# Editing a minibinder against a DUF507 protein

The target is a DUF507 domain-containing protein from Acidobacteriota, possibly a single domain of it: MRLSRDKVNQLAHAVTDAVAGLDEVEFVEDRNTIRLEVRKILEELLMQEARIDQAARQKIESQRRTIIEGSEEWSILYRKYYNEEVKKLGL

Its site combines helices bearing hydrophobic and charged side chains with a short strand and nearby loops.

The 66-residue binder meets it with two helices and an intervening strand, and starts as: DDDDDDEEDLLLVLFMALEIAGELVKLVRFKGKTSREALREKVYKAVKKKVKKFEEEEEKEEEEEE

Predicted starting complex, target first:
Amino acid sequence: MRLSRDKVNQLAHAVTDAVAGLDEVEFVEDRNTIRLEVRKILEELLMQEARIDQAARQKIESQRRTIIEGSEEWSILYRKYYNEEVKKLGL
Amino acid sequence: DDDDDDEEDLLLVLFMALEIAGELVKLVRFKGKTSREALREKVYKAVKKKVKKFEEEEEKEEEEEE
Repeated sequence: MRLSRDKVNQLAHAVTDAVAGLDEVEFVEDRNTIRLEVRKILEELLMQEARIDQAARQKIESQRRTIIEGSEEWSILYRKYYNEEVKKLGL
Repeated sequence: DDDDDDEEDLLLVLFMALEIAGELVKLVRFKGKTSREALREKVYKAVKKKVKKFEEEEEKEEEEEE
């Protein structure tokens, strides 16, 4: 999934607002600082996701035969390799 | 009542929520019996809801003509 800069900002706001709504939780920094940290985490995660996607696609392309993107077999292998890459990162 | 047809997005949402929640635990103070798990659940729901809303907005934009 690809998220634009504006959507990343909206997501950071939504997360920060949701946590601020927890009565028994208090931010130790001001709210804008918390939001910017959430945004930074999201930006790093999206970069990692792009790398995982590329690695999974390269593994499919390295197969002995051509596997057509959009086919059922492609989707099965993509999900398998994607999950393997996620596990390598300890996520 | 909700359908679980967003399984493919679930992995990305869970991934984001876990990392965000892990950092937010360092930036909040718990004042009661609220647990780290409750924080994670709140983050997860917020991310899932927002991502679903983004998908709906993209569908509407694709249907509109410039």

All structures and effects here come from computation, not experiment. Each mutant is made from the best design so far, the incumbent, and its edits carry forward only if it does better.

## L11W and L27T

What do tryptophan and threonine do in the binder's first helix?

Result: Predicted affinity holds steady. Trp11 reaches target Tyr82, Val86 and Leu91, while Thr27 trades target Ile34 and Glu37 for Glu29. Gain and loss may cancel.

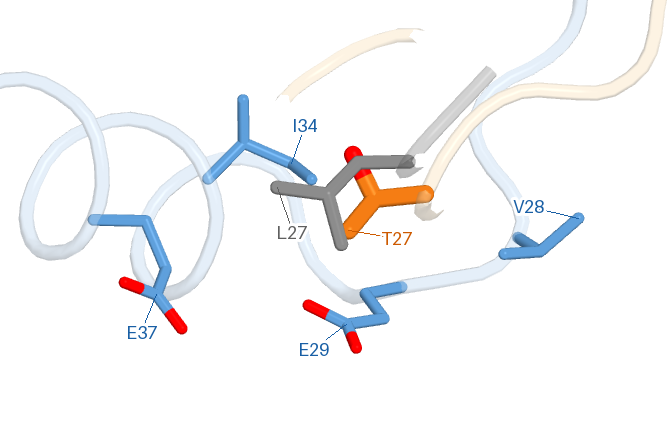
L27T, with the old side chain gray, the new orange, and target Val28, Glu29, Ile34 and Glu37 blue. Throughout, dashed lines are the polar contacts of just the one model drawn; the description keeps to bonds found in a majority of the models.

## L12F

Does an aromatic ring suit this first-helix position?

Result: The edit is predicted to stabilize the complex and is kept. Leucine touched target Met1 and Glu49; phenylalanine lies against Leu45, Glu49, Ile52 and Val86, probably filling this largely hydrophobic patch better.

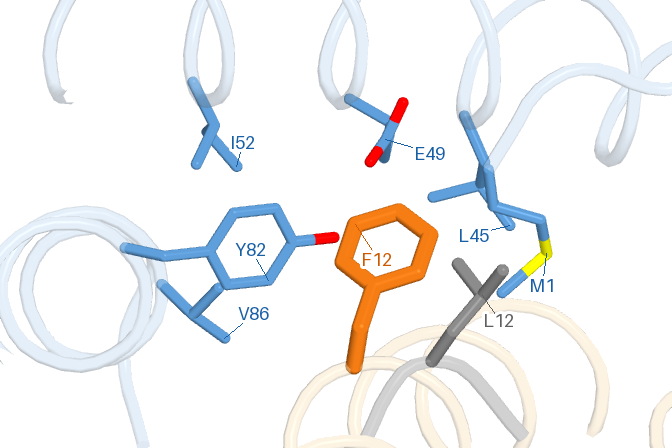
L12F among target Met1, Leu45, Glu49, Ile52, Tyr82 and Val86.

## T34K and K50E

What follows from lysine in the binder's loop and a charge reversal in its second helix?

Result: Predicted affinity rises, and both edits stay. Position 34 gives up hydrogen bonds to target Glu24, which binder Ser35 and Ala38 now touch. Glu50 retains target Leu11 and Ala14 but loses Gln10. These contacts do not clearly explain the gain.

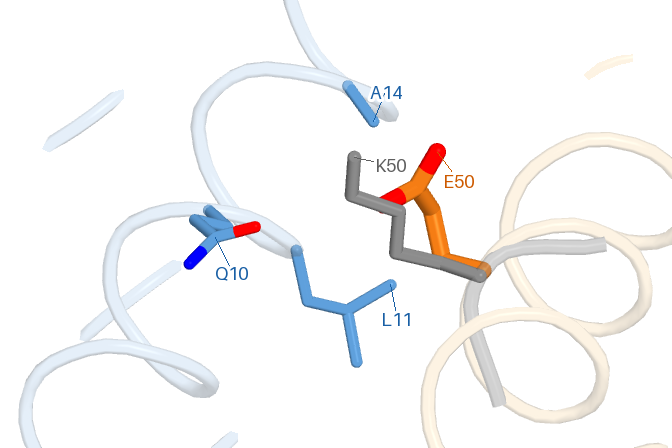
K50E beside target Gln10, Leu11 and Ala14.

## D9Y and R29H

How do tyrosine in the first helix and histidine in the strand fare?

Result: The mutant matches the incumbent in silico. Tyr9 finds target Met1 and Tyr82, where aspartate had no lasting partner. His29 loses the salt bridge to target Glu26 but keeps their backbone hydrogen bond.

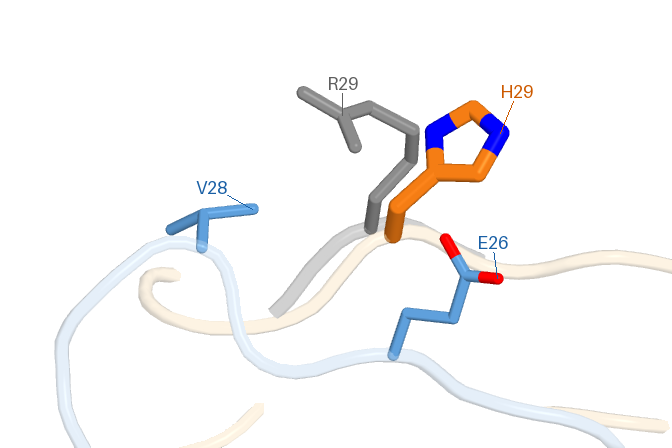
R29H near target Glu26 and Val28.

## V28P and E50L

What about proline in the strand and leucine in the second helix?

Result: Predicted affinity falls sharply. Position 28 loses target Val25 and Phe27, Leu50 exchanges target Ala14 for Gln10, and the binder shifts. Proline plausibly distorts the strand, though its effect is not isolated.

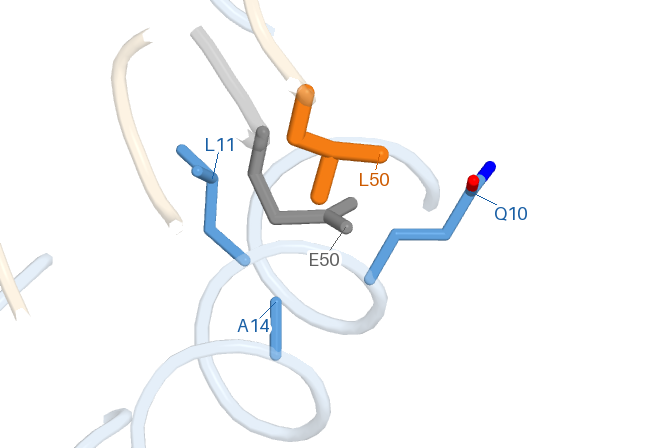
E50L beside target Gln10, Leu11 and Ala14.

## M16N

Can asparagine replace methionine in the first helix?

Result: The edit is predicted to destabilize the complex greatly. Contacts with target Met1 and Leu45 vanish, and binder Leu11 loses several partners too. A short polar amide seems ill suited to this greasy surface.

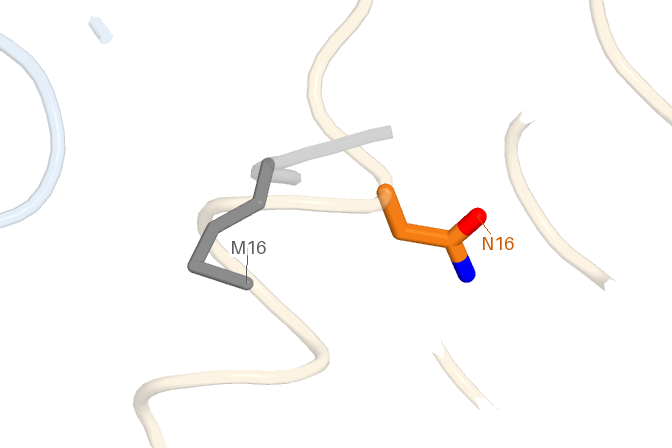
M16N, with the old binder overlaid on the new pose and no target residue close enough to draw.

## D5E

Does a longer acid matter early in the first helix?

Result: Predicted affinity is essentially unchanged. Neither side chain holds a lasting contact with the target.

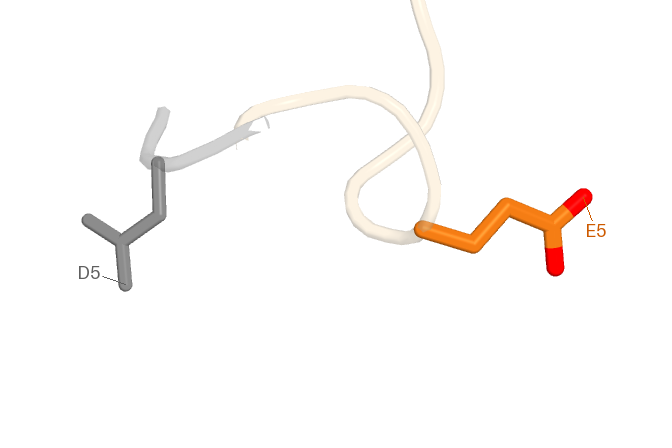
D5E, with the old binder overlaid on the new pose and no target residue nearby.

## F15Y and E23D

What do an added hydroxyl and a shorter acid do in the first helix?

Result: The mutant ties in silico. Tyr15 keeps the ring's packing and adds a hydrogen bond to target Gln48. Asp23 leaves target Ile41 and approaches Glu37, where repulsion may offset that bond.

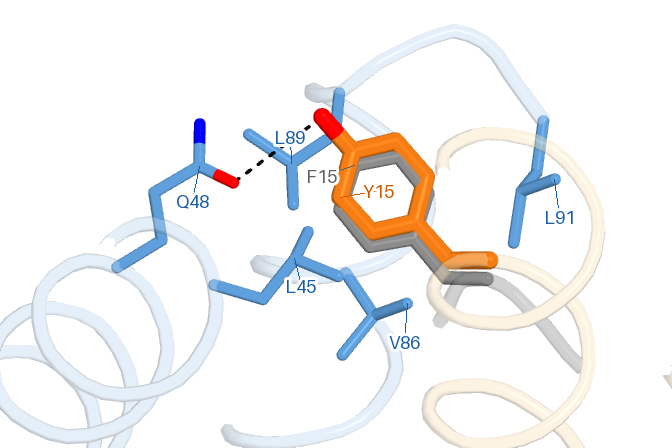
F15Y among target Leu45, Gln48, Val86, Leu89 and Leu91.

## L11K and V28L

How does a first-helix lysine combine with leucine in the strand?

Result: The mutant underperforms in silico. Position 11 loses target Asn83, Val86, Lys87 and Leu91, and neighbouring binder Phe12 sheds contacts. Leu28 swaps target Val25 for Val19. Charge on a packing face is the likelier cause.

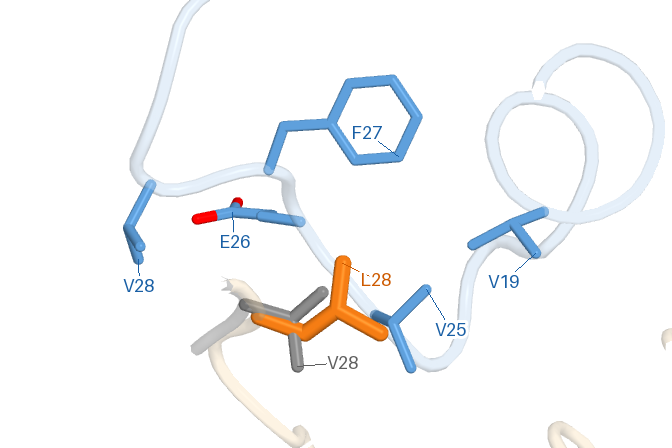
V28L near target Val19, Val25 and Phe27.

## D1S and D4R

What happens when serine and arginine replace two acids at the binder's N-terminus?

Result: Predicted affinity rises, making this the incumbent. Neither position steadily touches the target before or after, so contacts offer no explanation. Reduced repulsion within this very acidic stretch is one possibility.

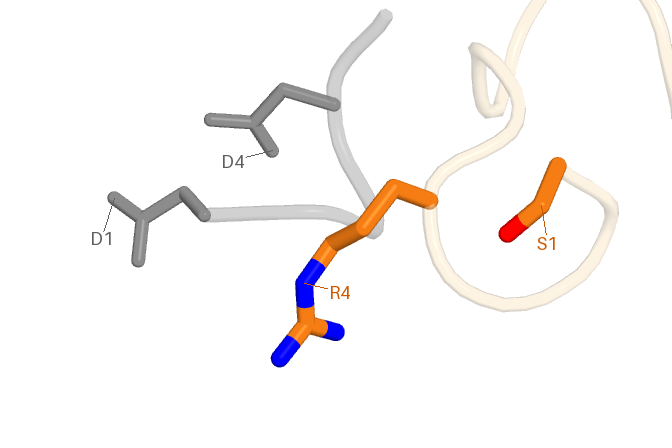
D4R and D1S, with the old binder overlaid on the new pose and no target residue nearby.

## F12W and R29P

What comes of a larger first-helix ring and a strand proline?

Result: The pair is predicted to destabilize the complex severely. Trp12 keeps only target Glu49, losing Leu45, Ile52, Tyr82 and Val86. Pro29, lacking an amide hydrogen and a charge, loses the backbone bond and salt bridge to target Glu26. Either edit could be responsible.

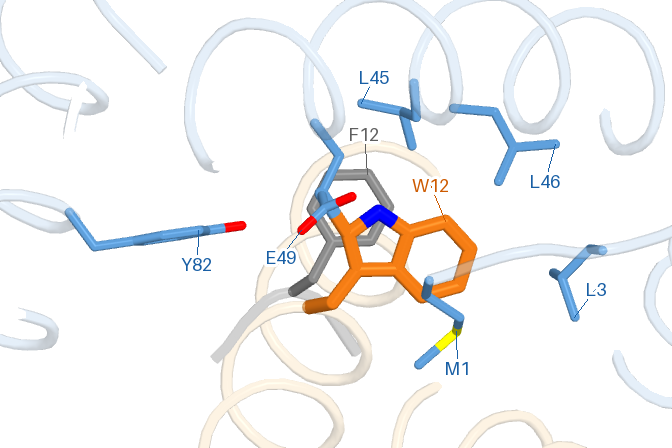
F12W near target Met1, Leu45, Glu49 and Tyr82, with the old binder overlaid on the new pose.

## L27F and V28L

How do larger hydrophobic residues fare where the first helix meets the strand?

Result: The mutant outperforms the incumbent in silico and replaces it. Binder Phe27 keeps the backbone bond to target Val28 and adds Glu29 to its partners Ile34 and Glu37. Binder Leu28 adds target Val19 to Val25 and Phe27. Fuller packing may help, as may new salt bridges from binder Glu8 and Asp9 to target Lys87 and Arg79.

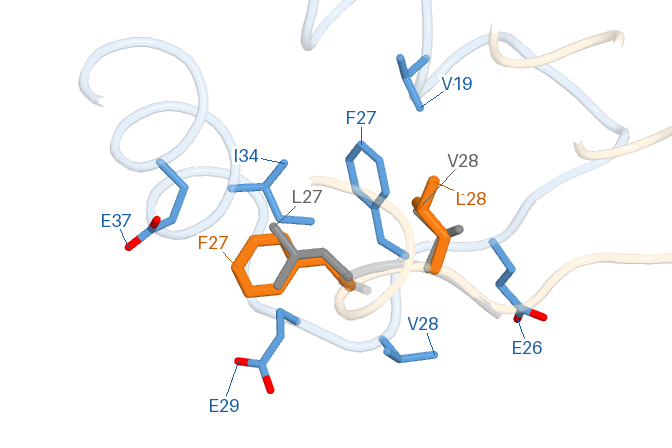
L27F and V28L among target Val19, Phe27, Val28, Glu29, Ile34 and Glu37.

## V13L and K31R

Do conservative edits in the first helix and loop register?

Result: Predicted affinity stays level. Leu13 newly touches target Met1. Arg31 keeps the backbone bond to target Glu24, trading its packing for a hydrogen bond to the backbone of target Asp23.

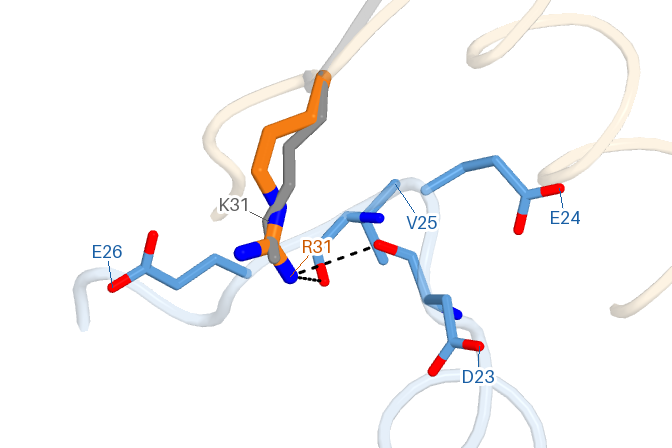
K31R beside target Asp23, Glu24, Val25 and Glu26.

## M16N in a new background

How does this incumbent respond to asparagine at position 16?

Result: Predicted affinity falls. Asn16 still touches target Leu45, but the salt bridges of binder Glu8 and Asp9 disappear. Methionine may help seat the whole helix.

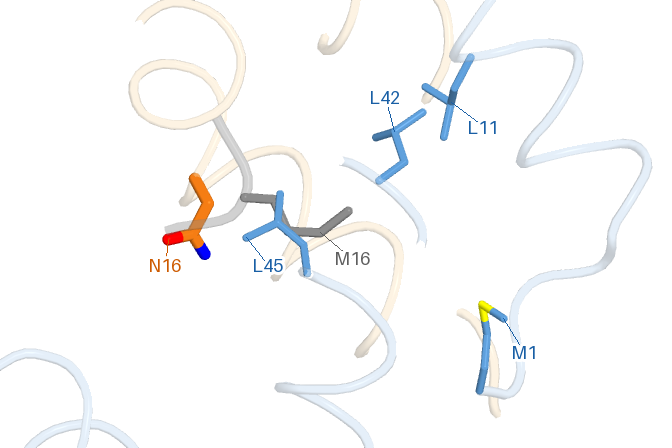
M16N among target Met1, Leu11, Leu42 and Leu45.

## D5N

Does removing a charge early in the first helix matter?

Result: Modelled stability is about the same. Asp5 had a backbone hydrogen bond to target Arg79, which Asn5 only grazes, suggesting that the bond contributes little.

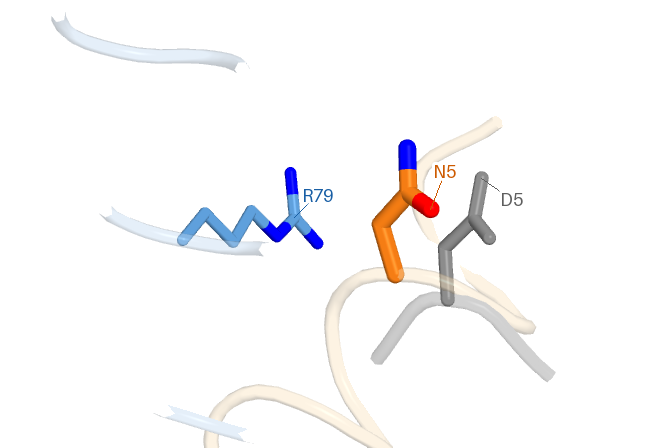
D5N beside target Arg79.

## D9L and E23K

What if leucine and lysine replace two first-helix acids?

Result: The pair is predicted to destabilize the complex. Lys23 keeps target Ile41 and gains a salt bridge to Glu44, but binder positions 8 and 9 lose theirs to target Lys87 and Arg79. Those losses may outweigh the gain.

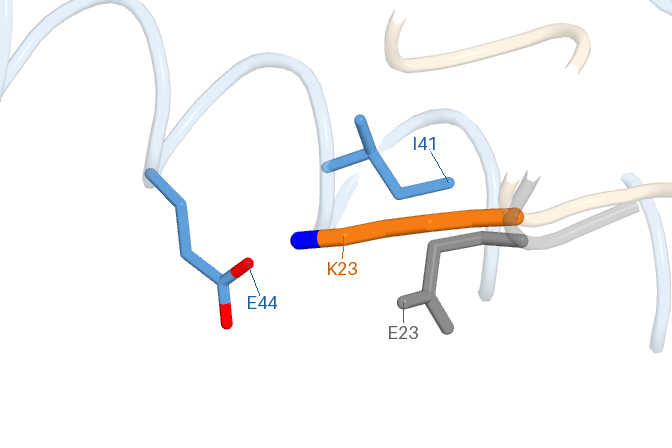
E23K beside target Ile41 and Glu44.

## D9Q and I20A

How do glutamine and alanine fare in the same helix?

Result: The mutant underperforms badly in silico. Gln9 exchanges the salt bridge to target Arg79 for contact with Met1. Ala20 loses target Leu42 and Leu45 and merely brushes Ile41, probably leaving a hydrophobic gap. The two effects are not separated.

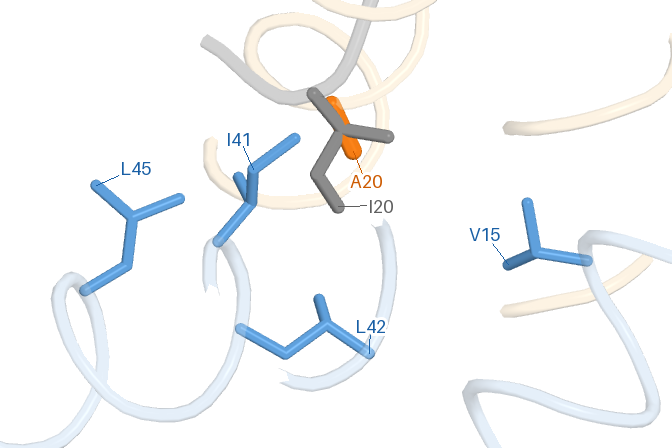
I20A among target Val15, Ile41, Leu42 and Leu45.

## L24I and F54M

What does reshaping a hydrophobic residue in each helix do?

Result: Predicted affinity falls. Ile24 only skims target Val38, where leucine rested. Met54 keeps target Lys7 and Gln10 but trades Leu3 for Leu11. Shape appears to matter at one or both positions.

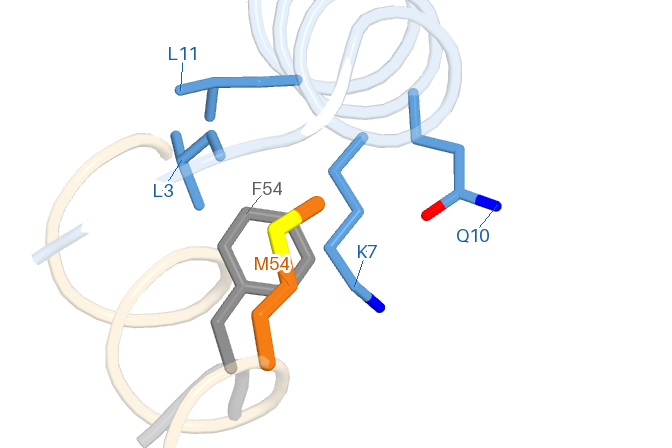
F54M among target Leu3, Lys7, Gln10 and Leu11.

## K31R

What does the loop arginine do alone?

Result: It performs like the incumbent in silico. Arg31 retains lysine's contacts with target Glu24 and Glu26 and adds a salt bridge to the latter, perhaps offset by the cost of shedding water.

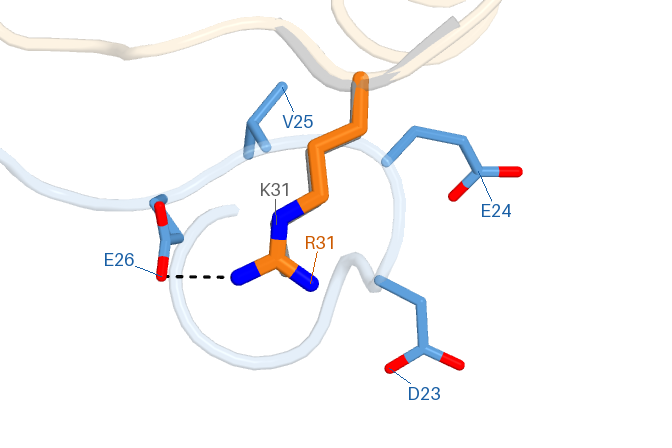
K31R beside target Asp23, Glu24, Val25 and Glu26.

## What this target wants

The best design carries D1S, D4R, L12F, L27F, V28L, T34K and K50E. It far outperforms the start in silico, with a confidently predicted interface: SDDRDDEEDLLFVLFMALEIAGELVKFLRFKGKKSREALREKVYKAVKKEVKKFEEEEEKEEEEEE

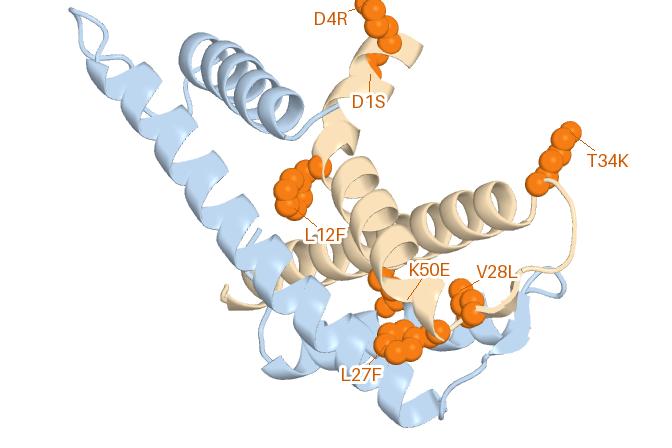
The final complex, with the target pale blue, the binder pale orange and the changed side chains as orange spheres.

The predictions favor a hydrophobic face on the binder's first helix: Leu11, Phe12, Phe15, Met16, Ile20 and Leu24, covering the target from Val38 to Ile52 and from Tyr82 to Leu91. Single edits support phenylalanine over leucine at 12 and methionine over asparagine at 16. Acids at binder positions 8 and 9 appear to suit target Lys87 and Arg79.

They also favor binder Phe27 and Leu28 together, with backbone hydrogen bonds from positions 27, 29 and 31 to target Val28, Glu26 and Glu24. The second helix adds nonpolar packing through binder Leu39, Val43 and Phe54, and a less acidic N-terminus is preferred.

Avoid asparagine at binder position 16 and, on the evidence of paired edits, proline in the strand, lysine at 11, tryptophan at 12 and alanine at 20. An extra hydrogen bond or salt bridge does not reliably raise predicted affinity, so preserve the hydrophobic fit and backbone pairing first.